An arginine on a helix, with an aspartate as its immediate neighbor, set opposite charges side by side in the binding site of the target, an integrase zinc-binding domain-containing protein from Phytophthora. The binder was an antibody Fv. All structures and binding outcomes described here were computed, not measured.

Target sequence, possibly a single domain: MDLRDEIVSAYADDAVYTGIVAYLRAPSDEILGALSRNTRNQIDRYHLDGDLLCYNIDKFDAPRVVVPNDDDLRARIIHEFHDSPMGAHLGREKTFAAVSRDFFWPHMYKWVRKWVRTCDTCQ

Starting design: VH: EVQLVESGAEVKKPGSSVKVSCKASGGTFSSYSISWVRQAPGQGLEWMGRILPILGLARYAQKFQGRVTITADESTSTAYMELSSLRSEDTAVYYCARPLSAYNPYALAYWGQGTTVTVSS VL: QSALTQPASVSGSLGQSVTISCTGTSSDFGNLEQVSWYQQHPGKAPNLMIYDTNRFSGVSNRFSGSKSGNTASLTISGLQAEDEADYYCSSELSPTSLVFGGGTKLTVL

Co-folded model of the target and the binder:
């Protein structure tokens, strides 16, 4: 299963994003009211691109693919962008910059920082 | 070293489609956006769009929205650009390009050799 | 038309310096961001020369890039015959993409 399919499948098991996807597929006041206040305040930032949930950090910026709260998925994504073709490992800031071009999840900078700090092959 | 090798030249009739391939080697494929850039005879460079292979997610320049489809196959490290409803003004050299880094995907460091597409009756 | 304006041509004598400008034309954009410079010889693919203000690997220190506000500049010092080529700037000007300038033909006299 490719990363796209794994991300899409994982929305259903995520406490926050399952509700957002349900709302976007069938908008209603009932579903909207069942979302948390924080989610309702942000709901206009989300849309679906087919089955992928997308988030707009800024209305003039490109949308990012939302990655559900799955430690393995988030770590795999950080790892894929951390390693360079020449074997050099990017620092924390460049890794974050690379991942944030196309991906979004809450507190992503902290996740990248933790991952880079604990990377066995990093100096 | 990173290398991009494109498919051979194409001669097409107006109204048809063309699909150009771009095979990458010598580096990571999936996390680097692949751009397509064309150049008509005697003209400048024109960015058409990009794809991030790991997501299969393409973005297109507004001019080409609706006519271009950019895809990628991770198993073969190959990106594709298909342009439909061809016109004579689509006659150009079509390049694929890969960025220097994932965090600055717009600095296009590695280029294919170019594919000449000629659209004529 | 391109949102990035370059002069159509520039010339300089061997050993001299020349500067090629690249100016954003959209009032809705702030300062230029993510500017890159490419050299293209006839019949060849473009070569990345400068990204932001950094030289790409293997590019002579005769090439330098700078940026001020809405204008980026490529300066080539100690002009040599092989510098005769087309030069393109590029920038990320919108959420969709990369934009290239119209290109500048450099003639070495």
């Amino acid at each position: 299963m490719d990363l796209r399919d794994e991300i899409v499948s994982a929305y259903a098991d995520d406490a926050v994003y399952t509700g957002i996807v349900a709302y976007l597929r069938a908008p209603s006041d009932e579903i909207l009211g069942a979302l948390s206040r924080n989610t309702r305040n942000q709901i206009d930032r989300y849309h679906l691109d087919g089955d992928l949930l997308c988030y707009n950090i800024d209305k003039f910026d490109a949308p990012r693919v939302v990655v559900p709260n799955d430690d393995d998925l988030r770590a795999r994504i950080i790892h894929e962008f951390h390693d360079s073709p020449m074997g050099a490992h990017l620092g924390r800031e460049k890794t974050f910059a690379a991942v944030s071009r196309d991906f979004f999840w809450p507190h992503m900078y902290k996740w990248v920082r933790k991952w880079v700090r604990t990377c066995d092959t990093c100096q | 070293e990173v290398q991009l090798v494109e498919s051979g030249a194409e001669v097409k009739k107006p109204g048809s489609s063309v699909k150009v391939s771009c095979k990458a080697s010598g580096g990571t494929f999936s996390s680097y956006s692949i751009s397509w850039v064309r150049q008509a005879p005697g003209q400048g460079l024109e960015w058409m769009g990009r794809i991030l292979p790991i997501l299969g997610l393409a973005r297109y320049a507004q001019k080409f929205q609706g006519r271009v489809t950019i895809t990628a196959d991770e198993s073969t490290s190959t990106a594709y650009m298909e342009l439909s409803s061809l016109r004579s003004e689509d006659t150009a050299v079509y390049y694929c390009a890969r960025p220097l880094s994932a965090y600055n995907p717009y600095a296009l460091a590695y280029w294919g050799q170019g594919t000449t597409v000629t659209v004529s009756s | 038309q391109s949102a990035l304006t370059q002069p159509a041509s520039v010339s300089g004598s061997l050993g001299q310096s020349v500067t090629i400008s690249c100016t954003g034309t959209s009032s809705d954009f702030g300062n230029l961001e993510q500017v890159s410079w490419y050299q293209q010889h006839p019949g060849k693919a473009p070569n990345l020369m400068i990204y932001d203000t950094n030289r790409f690997s293997g590019v002579s220190n005769r090439f330098s890039g700078s940026k001020s506000g809405n204008t980026a500049s490529l300066t080539i010092s100690g002009l040599q015959a092989e510098d005769e080529a087309d030069y393109y700037c590029s920038s990320e000007l919108s959420p969709t993409s990369l934009v290239f300038g119209g290109g500048t033909k450099l003639t070495v006299l």

Binder residues are marked HC (heavy chain) or LC (light chain), and unmarked residues belong to the target. Numbering runs sequentially along each chain and follows no antibody scheme. In the starting design, the arginine, R101, paired with LC E92, and the aspartate, D102, with HC R50. CDR-H2 lay against the hydrophobic L3, V65, F81 and F103.

HC I54->M was predicted to stabilize the complex and became the current lead. The isoleucine in CDR-H2 had rested against L3 and E80, whereas methionine reached L3 and F81. Its flexible, unbranched chain probably fitted better between these nonpolar residues. Elsewhere, HC S31 gained a hydrogen bond to E80 and HC Y103 lost one to K94.

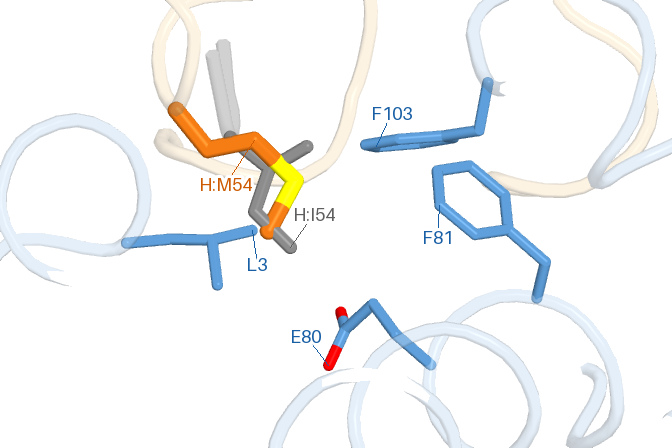
HC I54->M near L3, E80 and F81, with the old side chain gray, the new one orange and target residues blue. Dashes in these pictures mark polar contacts in a single prediction; the description keeps to bonds found in a majority of the models.

HC L52->H/HC G56->E scored far below the current lead. The leucine had contacted D102 and the glycine had grazed R4, but the new design could not be placed reliably. Either the more polar histidine or an added acid near D2 and D5 may have been responsible.

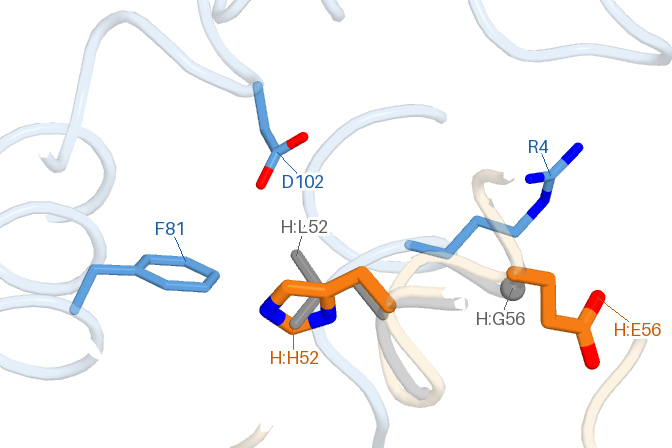
HC L52->H/HC G56->E with R4, F81 and D102.

With HC L55->R, predicted affinity decreased sharply. Leucine had nestled against V65 and F103 while its backbone hydrogen-bonded to R4. No dependable arrangement emerged for arginine, whose charge was probably ill suited to this hydrophobic patch.

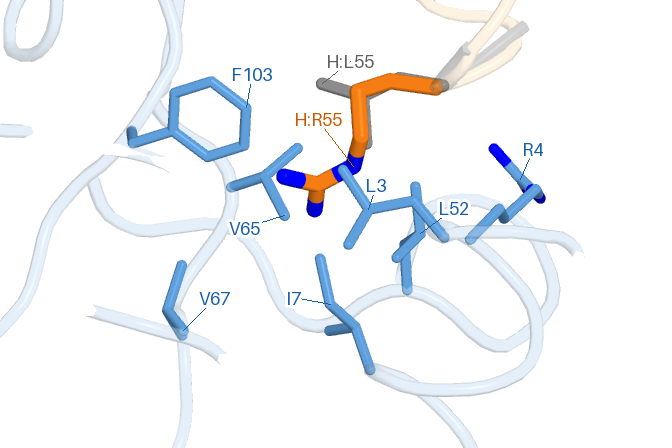
HC L55->R laid onto the earlier design's pose, among L3, R4, V65 and F103.

HC G56->D/LC S94->R underperformed in silico. Aspartate, like glycine, only brushed R4. In CDR-L3, arginine gave up the serine's hydrogen bond to D61 without finding a lasting partner, and LC T96 also lost hold of D61. The weakened light-chain contact offered one explanation, although neither substitution was tested alone.

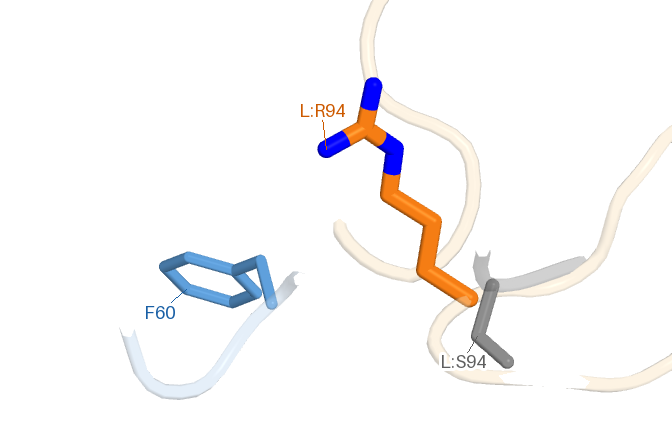
LC S94->R beside F60, with the old binder laid onto the new pose.

HC M54->I/HC N104->Y was predicted to destabilize the complex severely. Methionine had contacted L3 and F81, and asparagine had only skimmed R101. The new binding mode was uncertain. Because isoleucine had been tolerated in the starting design, the bulky tyrosine probably contributed to the loss.

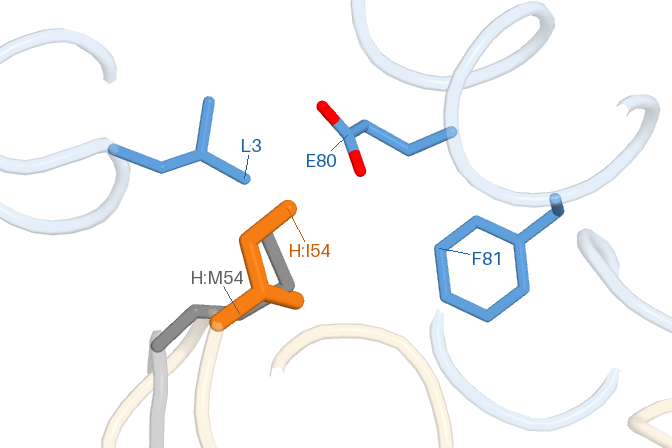
HC M54->I with L3, E80 and F81.

HC R59->V scored far below the current lead. Arginine had touched A62, hydrogen-bonded to the backbones of P63 and R101, and formed a salt bridge with D102. A short, nonpolar valine could supply none of those polar bonds, which may explain why no convincing complex was obtained.

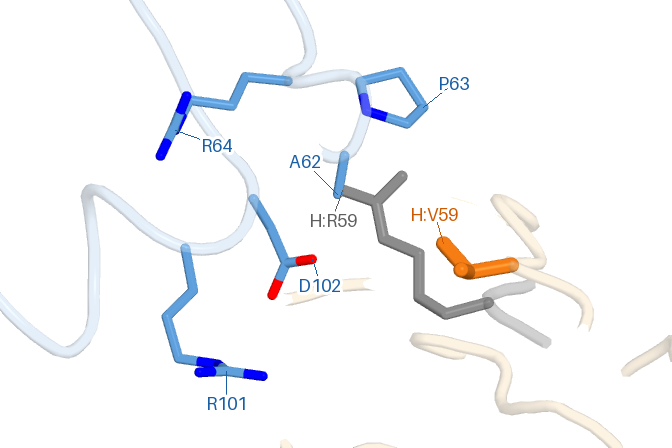
HC R59->V with A62, P63, R101 and D102.

HC Y103->F left predicted affinity essentially unchanged and was not carried forward. Both rings lay against S84 and L90, and the hydrogen bond from this CDR-H3 backbone position to R101 persisted. The tyrosine hydroxyl therefore appeared dispensable.

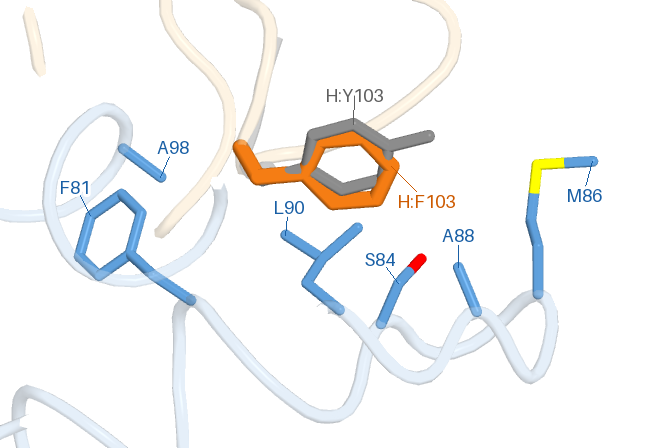
HC Y103->F among F81, S84, M86 and L90.

HC L55->W underperformed by a wide margin in silico. Leucine's contacts with V65 and F103 gave way to a poorly defined complex. Tryptophan is largely nonpolar but much bulkier, so together with the arginine result this suggested that the patch restricted size or shape.

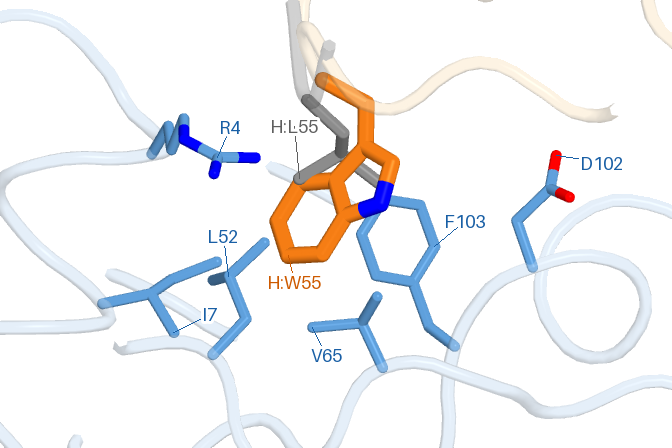
HC L55->W with R4, I7, V65 and F103.

Predicted affinity increased with HC S31->R/HC G56->R, and this design became the current lead. In CDR-H1, serine had hydrogen-bonded to E80, whereas arginine formed a salt bridge with it and bonded to its backbone. HC R56 bridged to D2 and D5, which glycine could not reach, and lay along R4 despite their like charges. HC M54 also gained a backbone-to-backbone hydrogen bond with R4. Both arginines plausibly complemented acidic patches, but their contributions were not separated.

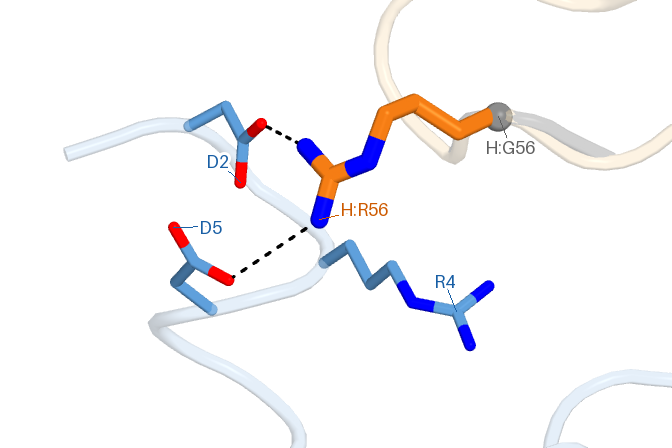
HC G56->R with D2, R4 and D5.

HC R31->S/LC P95->I scored below the current lead. Serine hydrogen-bonded to E80 but could not keep the salt bridge. Isoleucine lost the proline's contact with R101 and scarcely reached F60, while LC T96 disengaged from D61. Losses on either chain could have accounted for the decline.

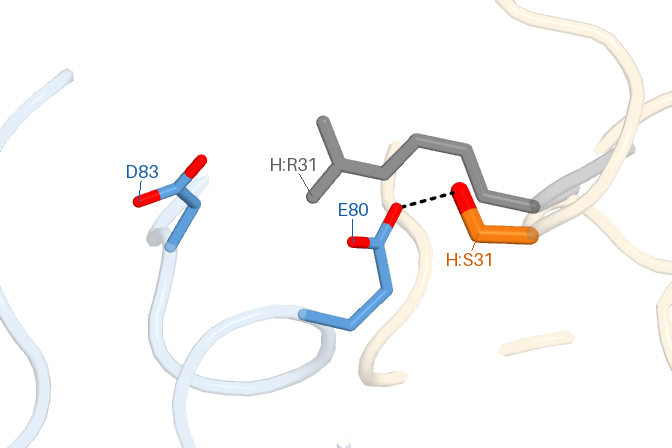
HC R31->S with E80 and D83.

HC R31->V was predicted to destabilize the complex greatly. Arginine had held E80 through both side chain and backbone, and the valine design had no trustworthy placement. Unlike arginine or serine, valine has no side-chain hydrogen bond donor, suggesting that this acidic surface needed a polar partner.

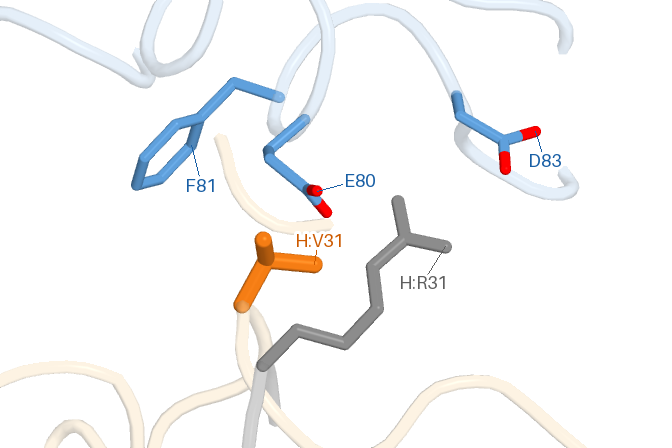
HC R31->V with E80, F81 and D83.

A large decrease in predicted affinity followed HC R50->S/LC P95->K. Serine lost the salt bridge to D102. Lysine exchanged the proline's contact with R101 for contacts with F60 and D61, including a backbone hydrogen bond to F60. The backbone bonds from HC M54 to R4 and from HC Y103 to R101 also disappeared, and the new contacts apparently did not compensate.

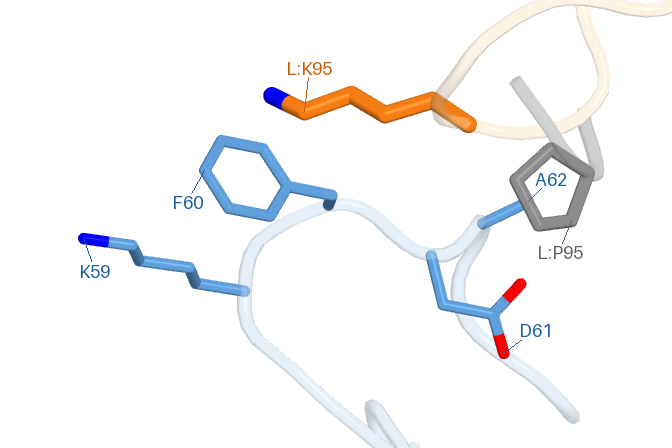
LC P95->K near K59, F60, D61 and A62, with the old binder laid onto the new pose.

HC M54->I/HC R56->G strongly underperformed the current lead in silico. Isoleucine still touched L3 but lacked the backbone bond to R4, and glycine removed the salt bridges to D2 and D5. Together they probably loosened the hold of CDR-H2 on the target's N-terminal segment.

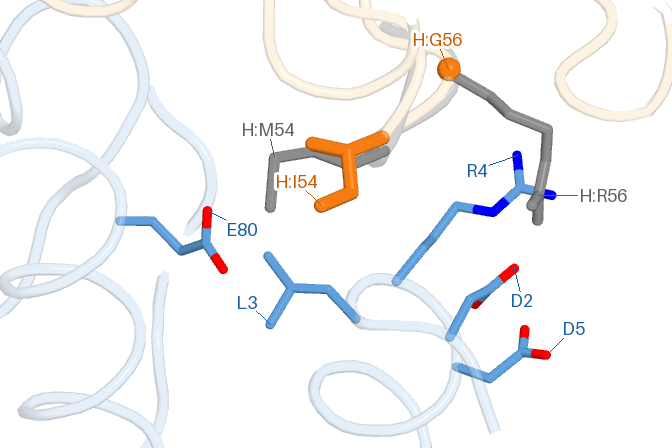
HC M54->I/HC R56->G with D2, L3, R4 and D5.

With LC E92->A, predicted affinity decreased steeply. Alanine removed the carboxylate that had paired with R101, and the binder's position became uncertain. This single substitution implicated the CDR-L3 salt bridge as an anchor of the interface.

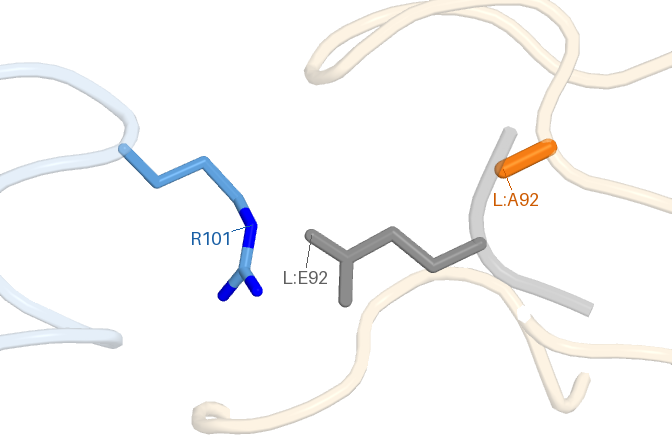
LC E92->A beside R101.

HC R50->G scored far below the current lead. The salt bridge to D102 vanished, as did the backbone bonds from HC M54 to R4 and from HC Y103 to R101. The same losses had accompanied serine at this position, but here the light chain was unchanged, suggesting that HC R50 helped align both heavy-chain loops on the target.

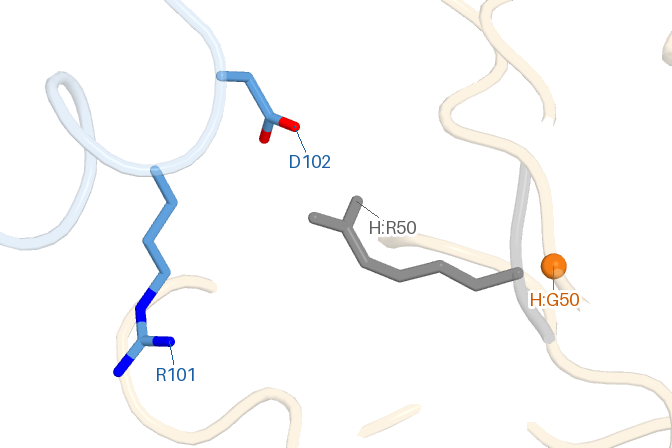
HC R50->G with R101 and D102.

HC Y103->S outperformed the current lead in silico and replaced it. Tyrosine had leaned on P85 and L90. Serine gave up that packing, kept the backbone bond to R101, and hydrogen-bonded to D83 through both its backbone and its hydroxyl. Since phenylalanine had made no clear difference, the benefit probably came from exchanging the ring for a small polar group able to engage D83.

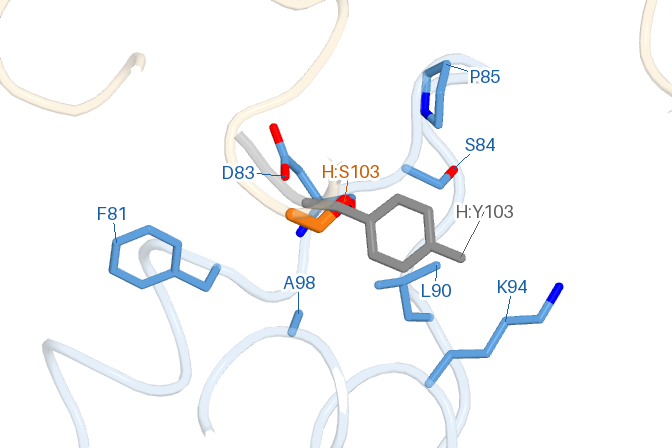
HC Y103->S among D83, S84, P85 and L90.

In this background, HC M54->I was predicted to destabilize the complex and was not retained. Isoleucine kept the contact with L3 but lost F81 and the backbone bond to R4. The result agreed with the earlier direct comparison, in which methionine also reached F81.

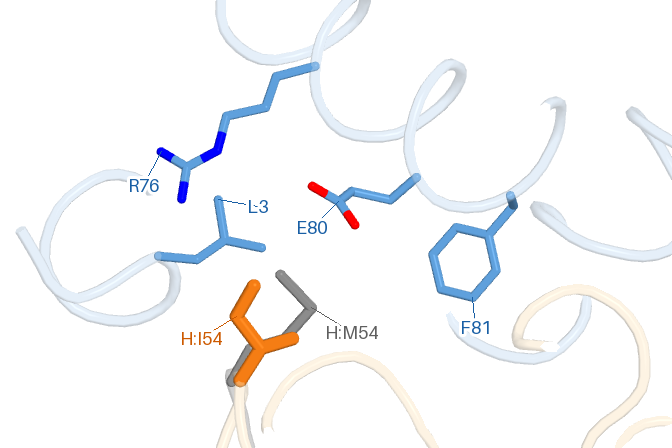
HC M54->I with L3, R76, E80 and F81.

The best design overall carried HC S31->R/HC I54->M/HC G56->R/HC Y103->S. It scored far above the starting design, and its interface was predicted with confidence.

Final design: VH: EVQLVESGAEVKKPGSSVKVSCKASGGTFSRYSISWVRQAPGQGLEWMGRILPMLRLARYAQKFQGRVTITADESTSTAYMELSSLRSEDTAVYYCARPLSASNPYALAYWGQGTTVTVSS VL: QSALTQPASVSGSLGQSVTISCTGTSSDFGNLEQVSWYQQHPGKAPNLMIYDTNRFSGVSNRFSGSKSGNTASLTISGLQAEDEADYYCSSELSPTSLVFGGGTKLTVL

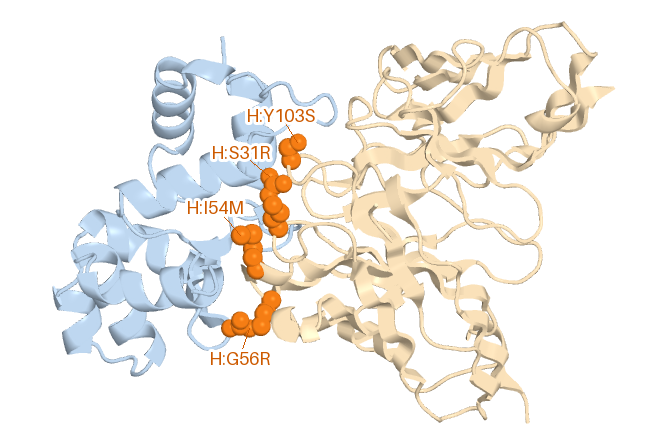
The whole final complex, with the target pale blue, the binder pale orange and side chains that differ from the start as orange spheres.

Against this target, the predictions favored a binder that matched the adjacent charges of R101 and D102, with an acid at LC 92 and arginines at HC 50 and HC 59. They also favored arginine at HC 31, facing E80 and D83, and at HC 56, facing D2 and D5, although the latter was only varied alongside other substitutions. The hydrophobic patch of L3, F81 and F103 was best served by methionine at HC 54 and leucine at HC 55, while serine was preferred to an aromatic ring at HC 103. The changes to avoid were removal of the central salt bridges, charge or bulk at HC 55, and the beta-branched valine at HC 31 or isoleucine at HC 54. On the weaker evidence of paired substitutions, the predictions also favored keeping acids away from HC 56 and retaining HC L52, HC N104, LC S94 and LC P95.